Mutating a nanobody against a HicA family toxin

The starting design is a 126-residue nanobody (VHH) set against an addiction module toxin of the HicA family, from Actinomycetes.

Target sequence: MVSEEPTRSIIKRLKHASFTPTDAKGSHTKWTHRSGVSVTIPDGHRVISPGVVRQVNNAIEQSQRNQ

Starting design: EVQLVESGGGLVQPGGSLRLSCAASGFTISDYIMSWVRQAPGKGLEWIGRIKIYGITFYNPSLKSLVTISRDNSKNTLYLQMNSLRAEDTATYYCARDRDRGGSGGPGDLGALGYWGQGTTVTVSS

Predicted complex (target, then binder):
């Protein structure tokens, strides 16, 4: 079970995990790891919903497992 | 009311540098995605770049090496630093709130720009 998380915190976590951003449609930013794992963030909002937080958590975990 | 006022334009020699300012009022600049756009005489609008709410910047690839976007939230002001200016950089430069009109277009989509400033003119001439 995950709670919503501030967008600033999500961005810090993605940067720390070596994801790099590219511009996306609307108020979104796509974050990609060199392993090929990616997640897209609706960073036009001050907080990120639990569903997207779970996606970020999974992406970071997956990026650390990939060879 | 929302206002954007650009300043800092003028005459500069080729190879020179210039920093443009965009003073915002009626809203907090860091709550919005902001863009710089330019229009050379007799030409269409050209998107320069944007700064996202949390400070990440994206640029038109053809201009990326020449420009830097920043902001000073304590002054509610957006900046465009331009270096190594060429005659073809002569234009009127505008700042605008981005993703303000529907917000569904791709990167560089000028149709999503809402409020615009009046522009500041840069002339690059020997």
């Amino acid at each position: 079970m995950v709670s919503e998380e501030p967008t600033r915190s999500i961005i810090k976590r993605l940067k720390h995990a070596s994801f790099t951003p590219t511009d996306a449609k609307g108020s979104h930013t796509k974050w990609t790891h060199r392993s090929g794992v990616s997640v897209t963030i609706p960073d036009g909002h001050r907080v990120i919903s639990p569903g997207v937080v779970r996606q970020v958590n999974n992406a970071i975990e997956q990026s650390q497992r990939n060879q | 009311e929302v206002q954007l006022v650009e300043s800092g334009g003028g005459l500069v020699q080729p190879g020179g540098s210039l920093r443009l300012s965009c003073a915002a009022s009626g809203f907090t600049i860091s709550d919005y995605i902001m863009s710089w756009v330019r229009q050379a005489p007799g030409k269409g609008l050209e998107w320069i770049g944007r700064i996202k709410i949390y400070g990440i910047t994206f640029y038109n690839p053809s201009l990326k090496s020449l420009v830097t976007i920043s902001r000073d939230n304590s002054k509610n002001t957006l900046y465009l630093q331009m270096n190594s200016l060429r005659a073809e950089d002569t234009a009127t430069y505008y700042c605008a709130r981005d993703r303000d009109r529907g917000g569904s277009g791709g990167p560089g989509d000028l149709g999503a720009l809402g409020y615009w400033g009046q522009g500041t003119t840069v002339t690059v001439s020997s």

Residues are numbered sequentially along each chain, without an antibody numbering scheme. All structures and effects on binding described here are computed predictions, with none measured in a laboratory.

The binder leans mostly on its CDR2 loop. Its R50 forms a salt bridge with target D23, while its K52 pairs with target D23 and D43 and hydrogen-bonds to T29 and the H28 backbone. Binder I53, Y54, I56 and F58 supply the packing. From CDR1, D31 pairs with target R46 and I33 rests against target S27. From CDR3, R99 meets target G26, and P107 lies against target D23 and A24.

Each step makes one mutation in the incumbent, the best binder design so far.

1. Binder Y54, in CDR2, lies against the target's helical residues T7, R8 and I11. Does the Y54→N variant gain or lose affinity compared with the incumbent? Result: It loses a great deal of predicted affinity, and Y54 stays. The variant cannot be placed reliably on the target, so its contacts are unknown. Small, polar asparagine probably cannot cover the helix as an aromatic ring does.

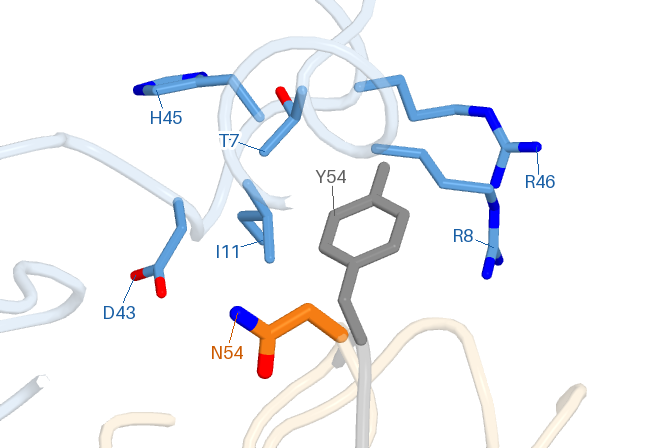
Y54→N, overlaid on the earlier design's pose near target T7, R8 and I11, with the old side chain gray, the new one orange and target residues blue. Throughout, dashed lines are the polar contacts of just the one model drawn; a bond that most other predictions lack is treated as absent in the text.

2. Binder I53, also in CDR2, rests against G44 in a target loop. In which direction does I53→L push binding? Result: Nowhere; predicted binding stays about level, and the incumbent keeps isoleucine. Leucine meets the same glycine, which suggests that these equally sized hydrophobic side chains do the same job in this setting.

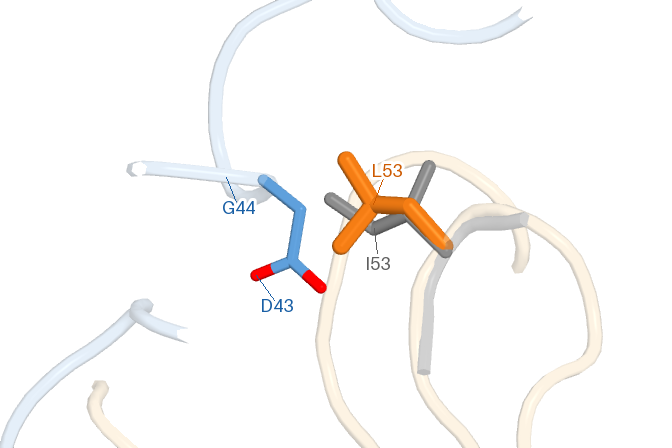
I53→L beside target D43 and G44.

3. Binder G102, in CDR3, has no lasting contact with the target. What does G102→L do to affinity? Result: It raises predicted affinity, and the variant becomes the incumbent. The L102 backbone hydrogen-bonds to both the backbone and the side chain of target S27, and the leucine settles against target G44. Binder R101 also gains a hydrogen bond to the G44 backbone. Replacing flexible glycine with a hydrophobic residue may help anchor CDR3 across these two target loops.

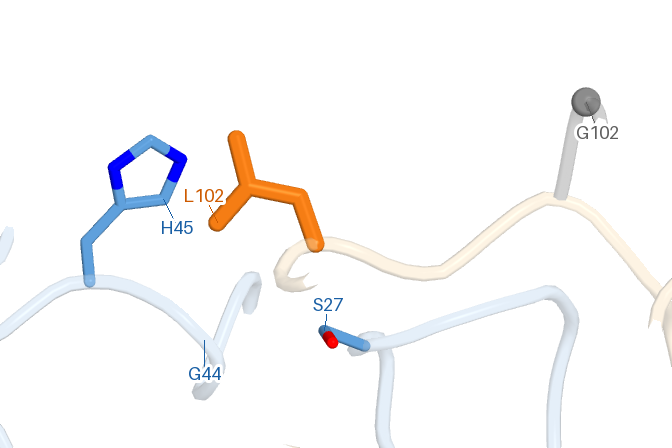
G102→L near target S27, G44 and H45, with the old binder overlaid on the new pose.

4. Binder R50, in CDR2, forms a salt bridge with target D23 and hydrogen-bonds to the backbone of A24 on the same strand. With R50→N, would the binder hold the target more firmly? Result: No, it is predicted to hold less firmly, so R50 remains. Asparagine offers D23 only a hydrogen bond, and binder K52 and R101 lose their bonds to the backbones of target A24 and G44, respectively. The likely cost is the loss of a long, positive side chain facing an acid.

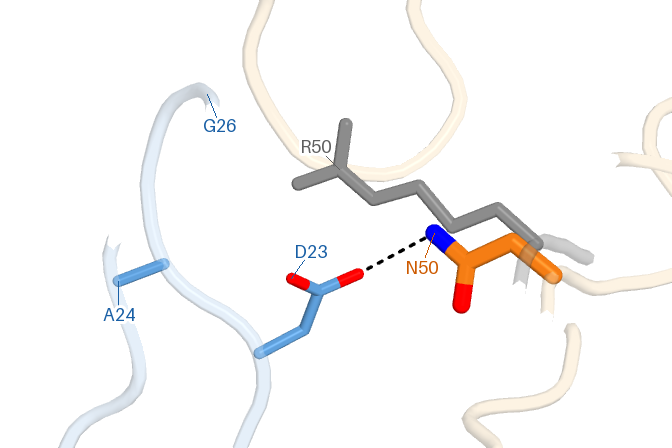
R50→N with target D23, A24 and G26.

5. In the incumbent, which now carries L102, binder I53 only grazes target S27, D43 and G44. Does I53→L leave binding unchanged in this background? Result: No, predicted binding goes up, and L53 joins L102 in the incumbent. Leucine sits against target G44, restoring a contact that had grown faint. The same mutation is neutral in step 2, so its value seems to depend on L102, which leans on the same glycine.

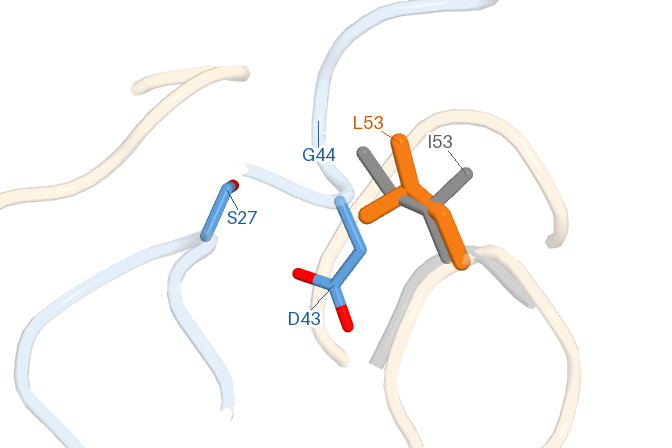
I53→L among target S27, D43 and G44.

6. Binder I33, in CDR1, now lies against G26 in a target loop. Does the I33→T variant gain or lose affinity? Result: It loses affinity in the prediction and is set aside. Threonine makes no consistent contact, and the hydrogen bonds from binder K52 to the target G26 backbone and from binder Y54 to the target H45 backbone disappear. The larger, nonpolar isoleucine may help seat the target against CDR2.

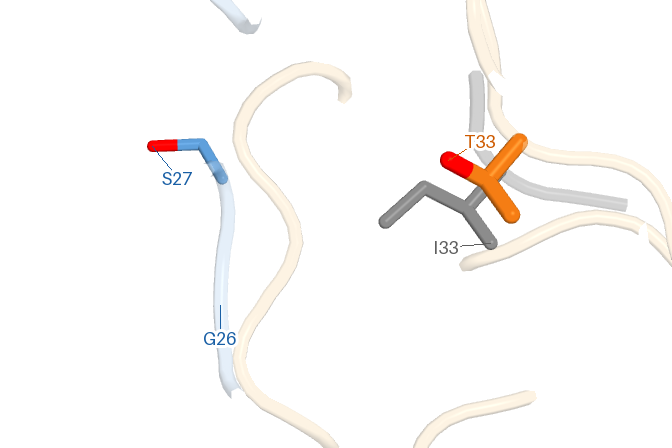
I33→T next to target G26 and S27.

7. Binder R50 still pairs with target D23 and bonds to the A24 backbone. In which direction does R50→L push binding? Result: Sharply downward, as modelled, and the incumbent stands. Leucine hardly reaches D23. Binder K52 trades its bonds to the target A24 and G26 backbones for contacts with T29 and D43, and binder I33 leaves G26. Binder R99 picks up a salt bridge with D23, but this apparently cannot make up for a side chain at 50 that has neither charge nor hydrogen-bonding groups.

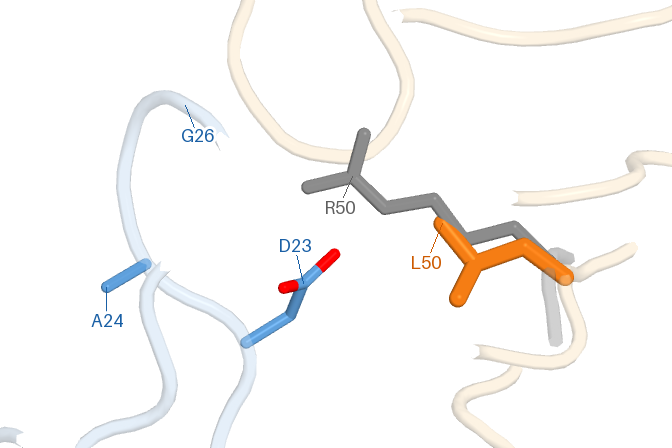
R50→L near target D23, A24 and G26.

8. Binder T57 lies between I56 and F58 in CDR2 and has no regular contact with the target. What does T57→P do to affinity? Result: It raises computed affinity, so P57 is carried forward with L53 and L102. Proline does not engage the target either, and the contacts do not explain the gain. One possibility is that its ring restricts the backbone and steadies the neighbours that do.

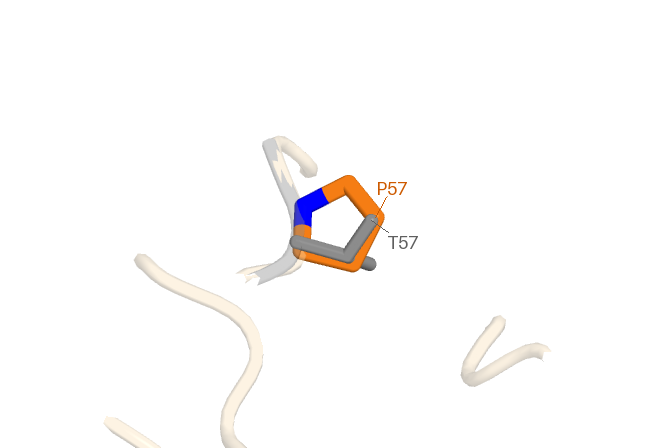
T57→P, with no target residue near enough to be drawn.

9. Binder L102 nestles against target S27 and G44 while its backbone hydrogen-bonds to S27. Would the reversal L102→G give a firmer hold? Result: No, the modelled hold is weaker, and leucine stays. Glycine keeps the hydrogen bonds but gives up the packing. Binder I33 also leaves target G26, and binder R101 loses its bond to target G44. The leucine side chain therefore seems to contribute something that the backbone bonds alone do not.

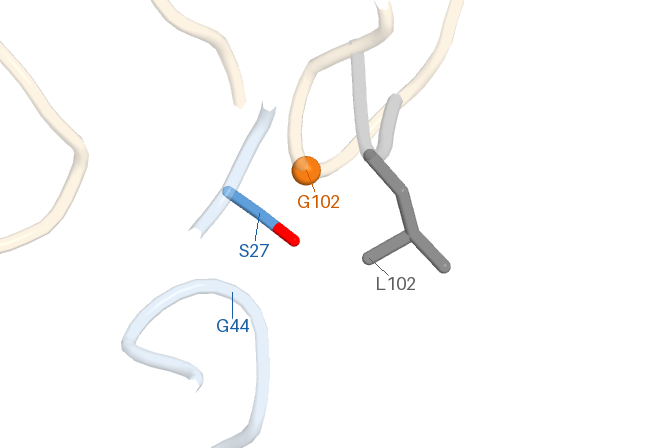
L102→G beside target S27 and G44.

10. Binder I56, in CDR2, fits against a hydrophobic patch made of target I11, P21 and W31. Does I56→V leave binding unchanged? Result: No, predicted binding goes down, and I56 is retained. Valine keeps only the P21 contact, and binder Y54 loses its bond to the target H45 backbone. Though just one carbon smaller, valine appears too short to span the patch from strands to helix.

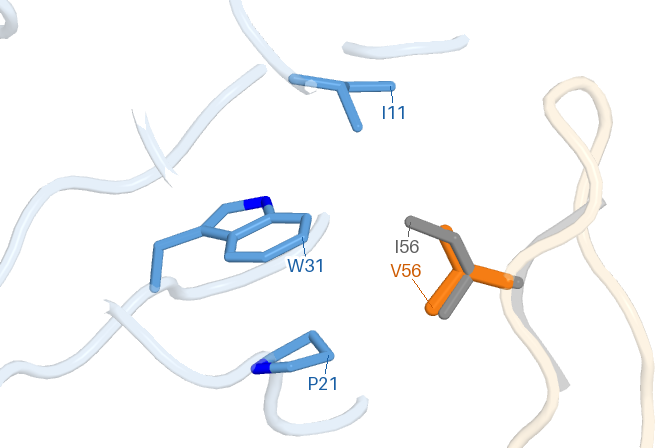
I56→V with target I11, P21 and W31.

11. Binder Y54 now covers target T7, R8, I11 and D43 and hydrogen-bonds to the H45 backbone. Does the Y54→L variant gain or lose affinity against the incumbent? Result: It loses computed affinity, so tyrosine remains. Leucine holds on to I11 and D43 but misses T7, R8 and H45, and binder L53 and R101 lose their contacts with target G44. Hydrophobic bulk seems to do part of the job, with the rest needing tyrosine's broad ring and hydroxyl.

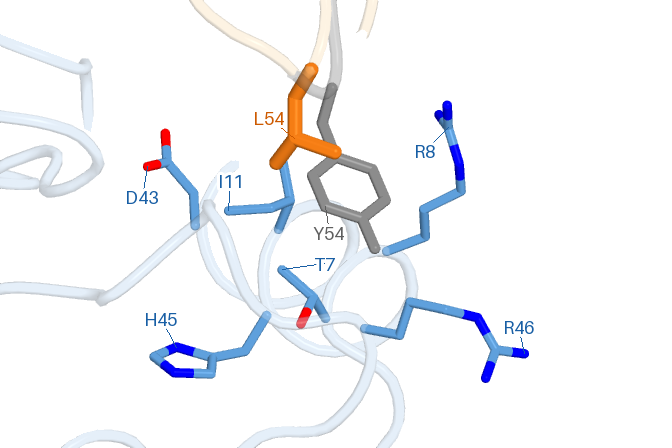
Y54→L amid target T7, R8, I11, D43, H45 and R46.

12. Binder G105, in CDR3, shares a backbone-to-backbone hydrogen bond with target G26. Which way does G105→V push binding? Result: Downward in the prediction, and the mutation is dropped. The bond to G26 survives, but the backbone of binder L102 loses its bond to the target S27 side chain. Branched valine may disturb a loop shape that glycine adopts easily, while adding no contact of its own.

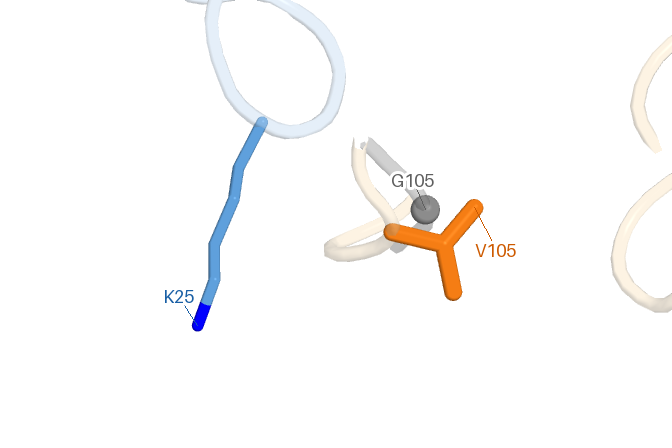
G105→V near target K25.

13. Binder L102 still rests against target S27 and G44, with its backbone bonded to S27. What does L102→S do to affinity? Result: It lowers predicted affinity, leaving the incumbent in place. Like glycine, serine preserves the backbone's hydrogen bonds but loses the packing, and binder R101 again lets go of target G44. Both substitutions point to a need for nonpolar bulk here.

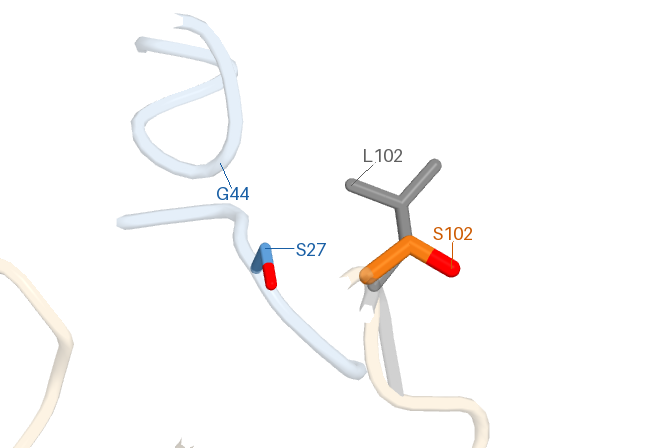
L102→S alongside target S27 and G44.

14. Binder I56 spans target I11, P21 and W31. With I56→M, would the nanobody hold on more firmly? Result: No, it is expected to hold less firmly, and isoleucine stays. Methionine reaches P21 and W31 but misses I11. Extra length is apparently not enough, and isoleucine's branched, less flexible shape may fit the patch better.

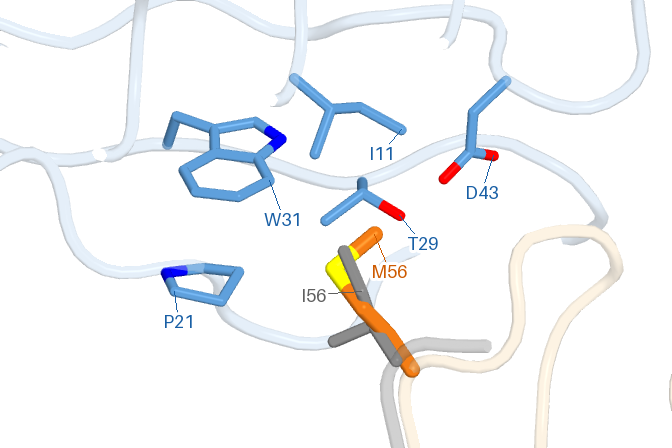
I56→M among target I11, P21, T29, W31 and D43.

15. Binder R50 engages the charge of target D23 and the backbone of A24. Does R50→Q leave binding unchanged? Result: No, computed binding falls steeply, and arginine is kept. Glutamine hydrogen-bonds to D23 without the salt bridge or the A24 bond, although binder P107 gains contact with target A24. Lost charge is again the likely cause, but the contacts do not show why glutamine fares so badly when asparagine, in an earlier incumbent, costs less.

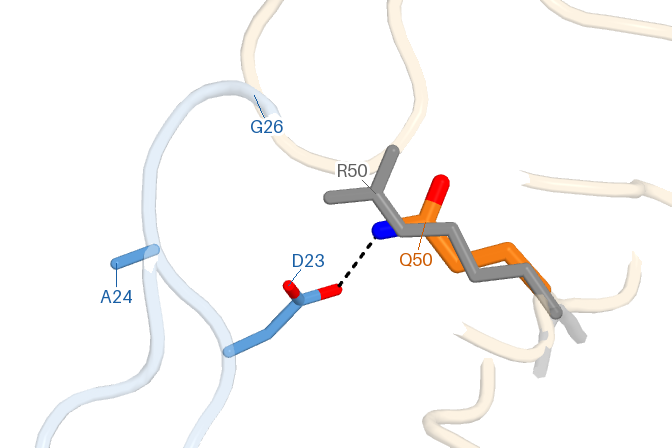
R50→Q beside target D23, A24 and G26.

16. Binder I56 remains in contact with target I11, P21 and W31. Does the I56→T variant gain or lose affinity? Result: It suffers a large predicted loss and is discarded. No dependable bound arrangement emerges, so no new contacts can be described. Threonine is as short as valine and also brings a hydroxyl, which probably suits this hydrophobic patch poorly.

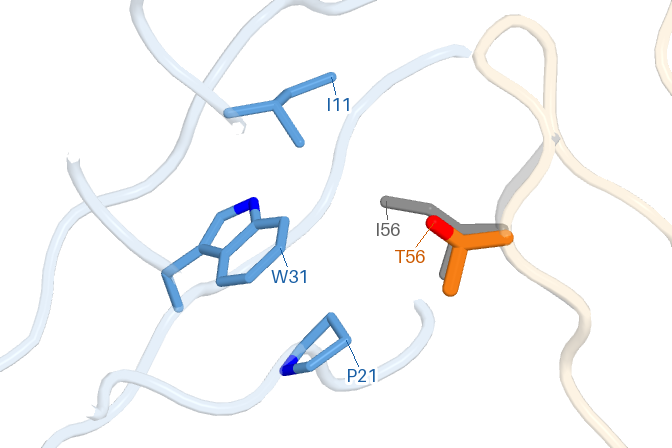
I56→T, overlaid on the earlier design's pose, with target I11, P21 and W31.

17. Binder R101, in CDR3, hydrogen-bonds to the backbone of target G44. In which direction does R101→Y move binding? Result: Predicted binding moves downward, so R101 stays. Tyrosine only brushes target S27 and G44, and the hydrogen bond is gone. Its rigid ring presumably cannot bring a donor to that backbone as flexible arginine can.

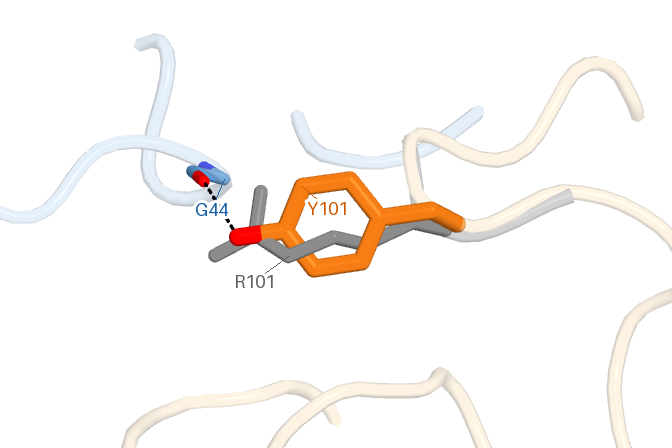
R101→Y next to target G44.

18. Binder S104, in CDR3, makes only glancing contact with target K25 and G26. What does S104→T do to affinity? Result: It leaves modelled affinity essentially unchanged, and the incumbent keeps serine. Threonine skims the same residues, so its added methyl group seems to find little to engage.

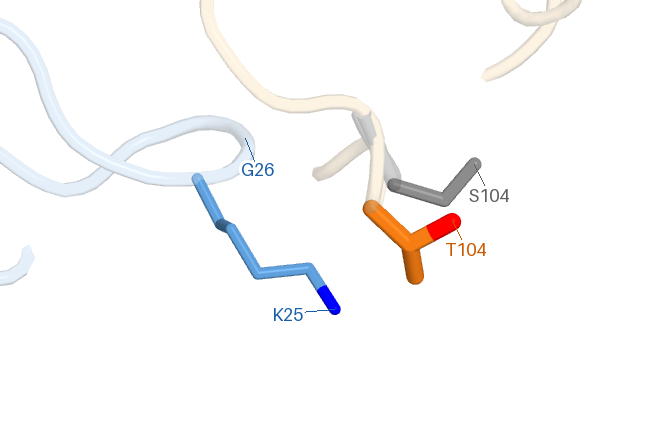
S104→T near target K25 and G26.

19. Binder S104 is still at the fringe of target K25 and G26. Would S104→Y make the binder hold more firmly? Result: No, it is predicted to hold about as firmly as before, and the mutation is not adopted. Even tyrosine makes only faint contact with those residues, suggesting that this position has room to spare and contributes little through its side chain.

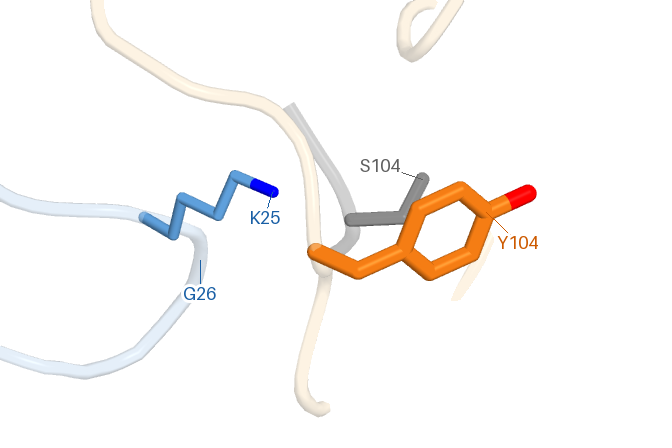
S104→Y with target K25 and G26.

The best design overall is the incumbent from step 8, which carries I53→L, T57→P and G102→L. It is predicted to bind far better than the starting design, with moderate confidence in the modelled interface.

Final design: EVQLVESGGGLVQPGGSLRLSCAASGFTISDYIMSWVRQAPGKGLEWIGRIKLYGIPFYNPSLKSLVTISRDNSKNTLYLQMNSLRAEDTATYYCARDRDRLGSGGPGDLGALGYWGQGTTVTVSS

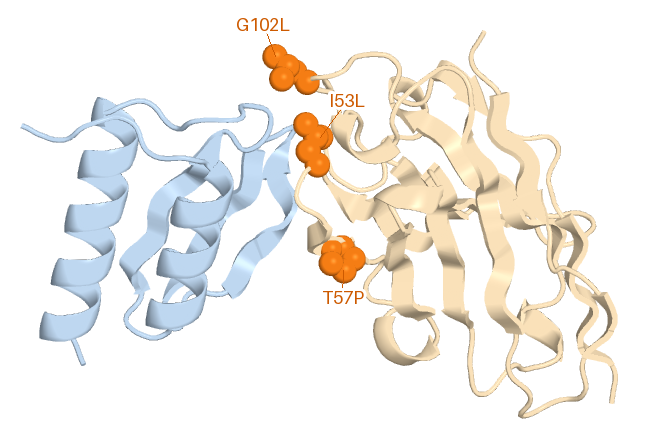
The whole final complex, with the target pale blue, the binder pale orange and the side chains from I53→L, T57→P and G102→L as orange spheres.

What does this target want from a binder? The predictions favor an interface carried by CDR2, combining positive charge with closely fitted hydrophobic groups. Binder R50 and K52 face target D23 and bond to the nearby backbone. Tyrosine at binder position 54 covers the target helix and reaches the H45 backbone, while isoleucine at 56 spans target I11, P21 and W31. Binder F58 lies over target P21, T22, D23 and T29, although its role, like that of K52, is inferred from contacts alone. Proline at binder position 57 is favored without any lasting contact.

At the target's loops, the predictions favor nonpolar packing alongside backbone hydrogen bonds. That means leucine at binder position 102 against target S27 and G44 and, with it in place, leucine at 53. It also means binder R101 bonding to target G44, with binder I33 and G105 meeting target G26. Binder position 104 accepts serine, threonine or tyrosine about equally.

The predictions argue against neutral residues at binder position 50, smaller side chains at 33, 54 or 102, valine or methionine at 56, tyrosine at 101 and valine at 105. The largest predicted losses come from leucine or glutamine at 50 and from small polar residues at 54 and 56.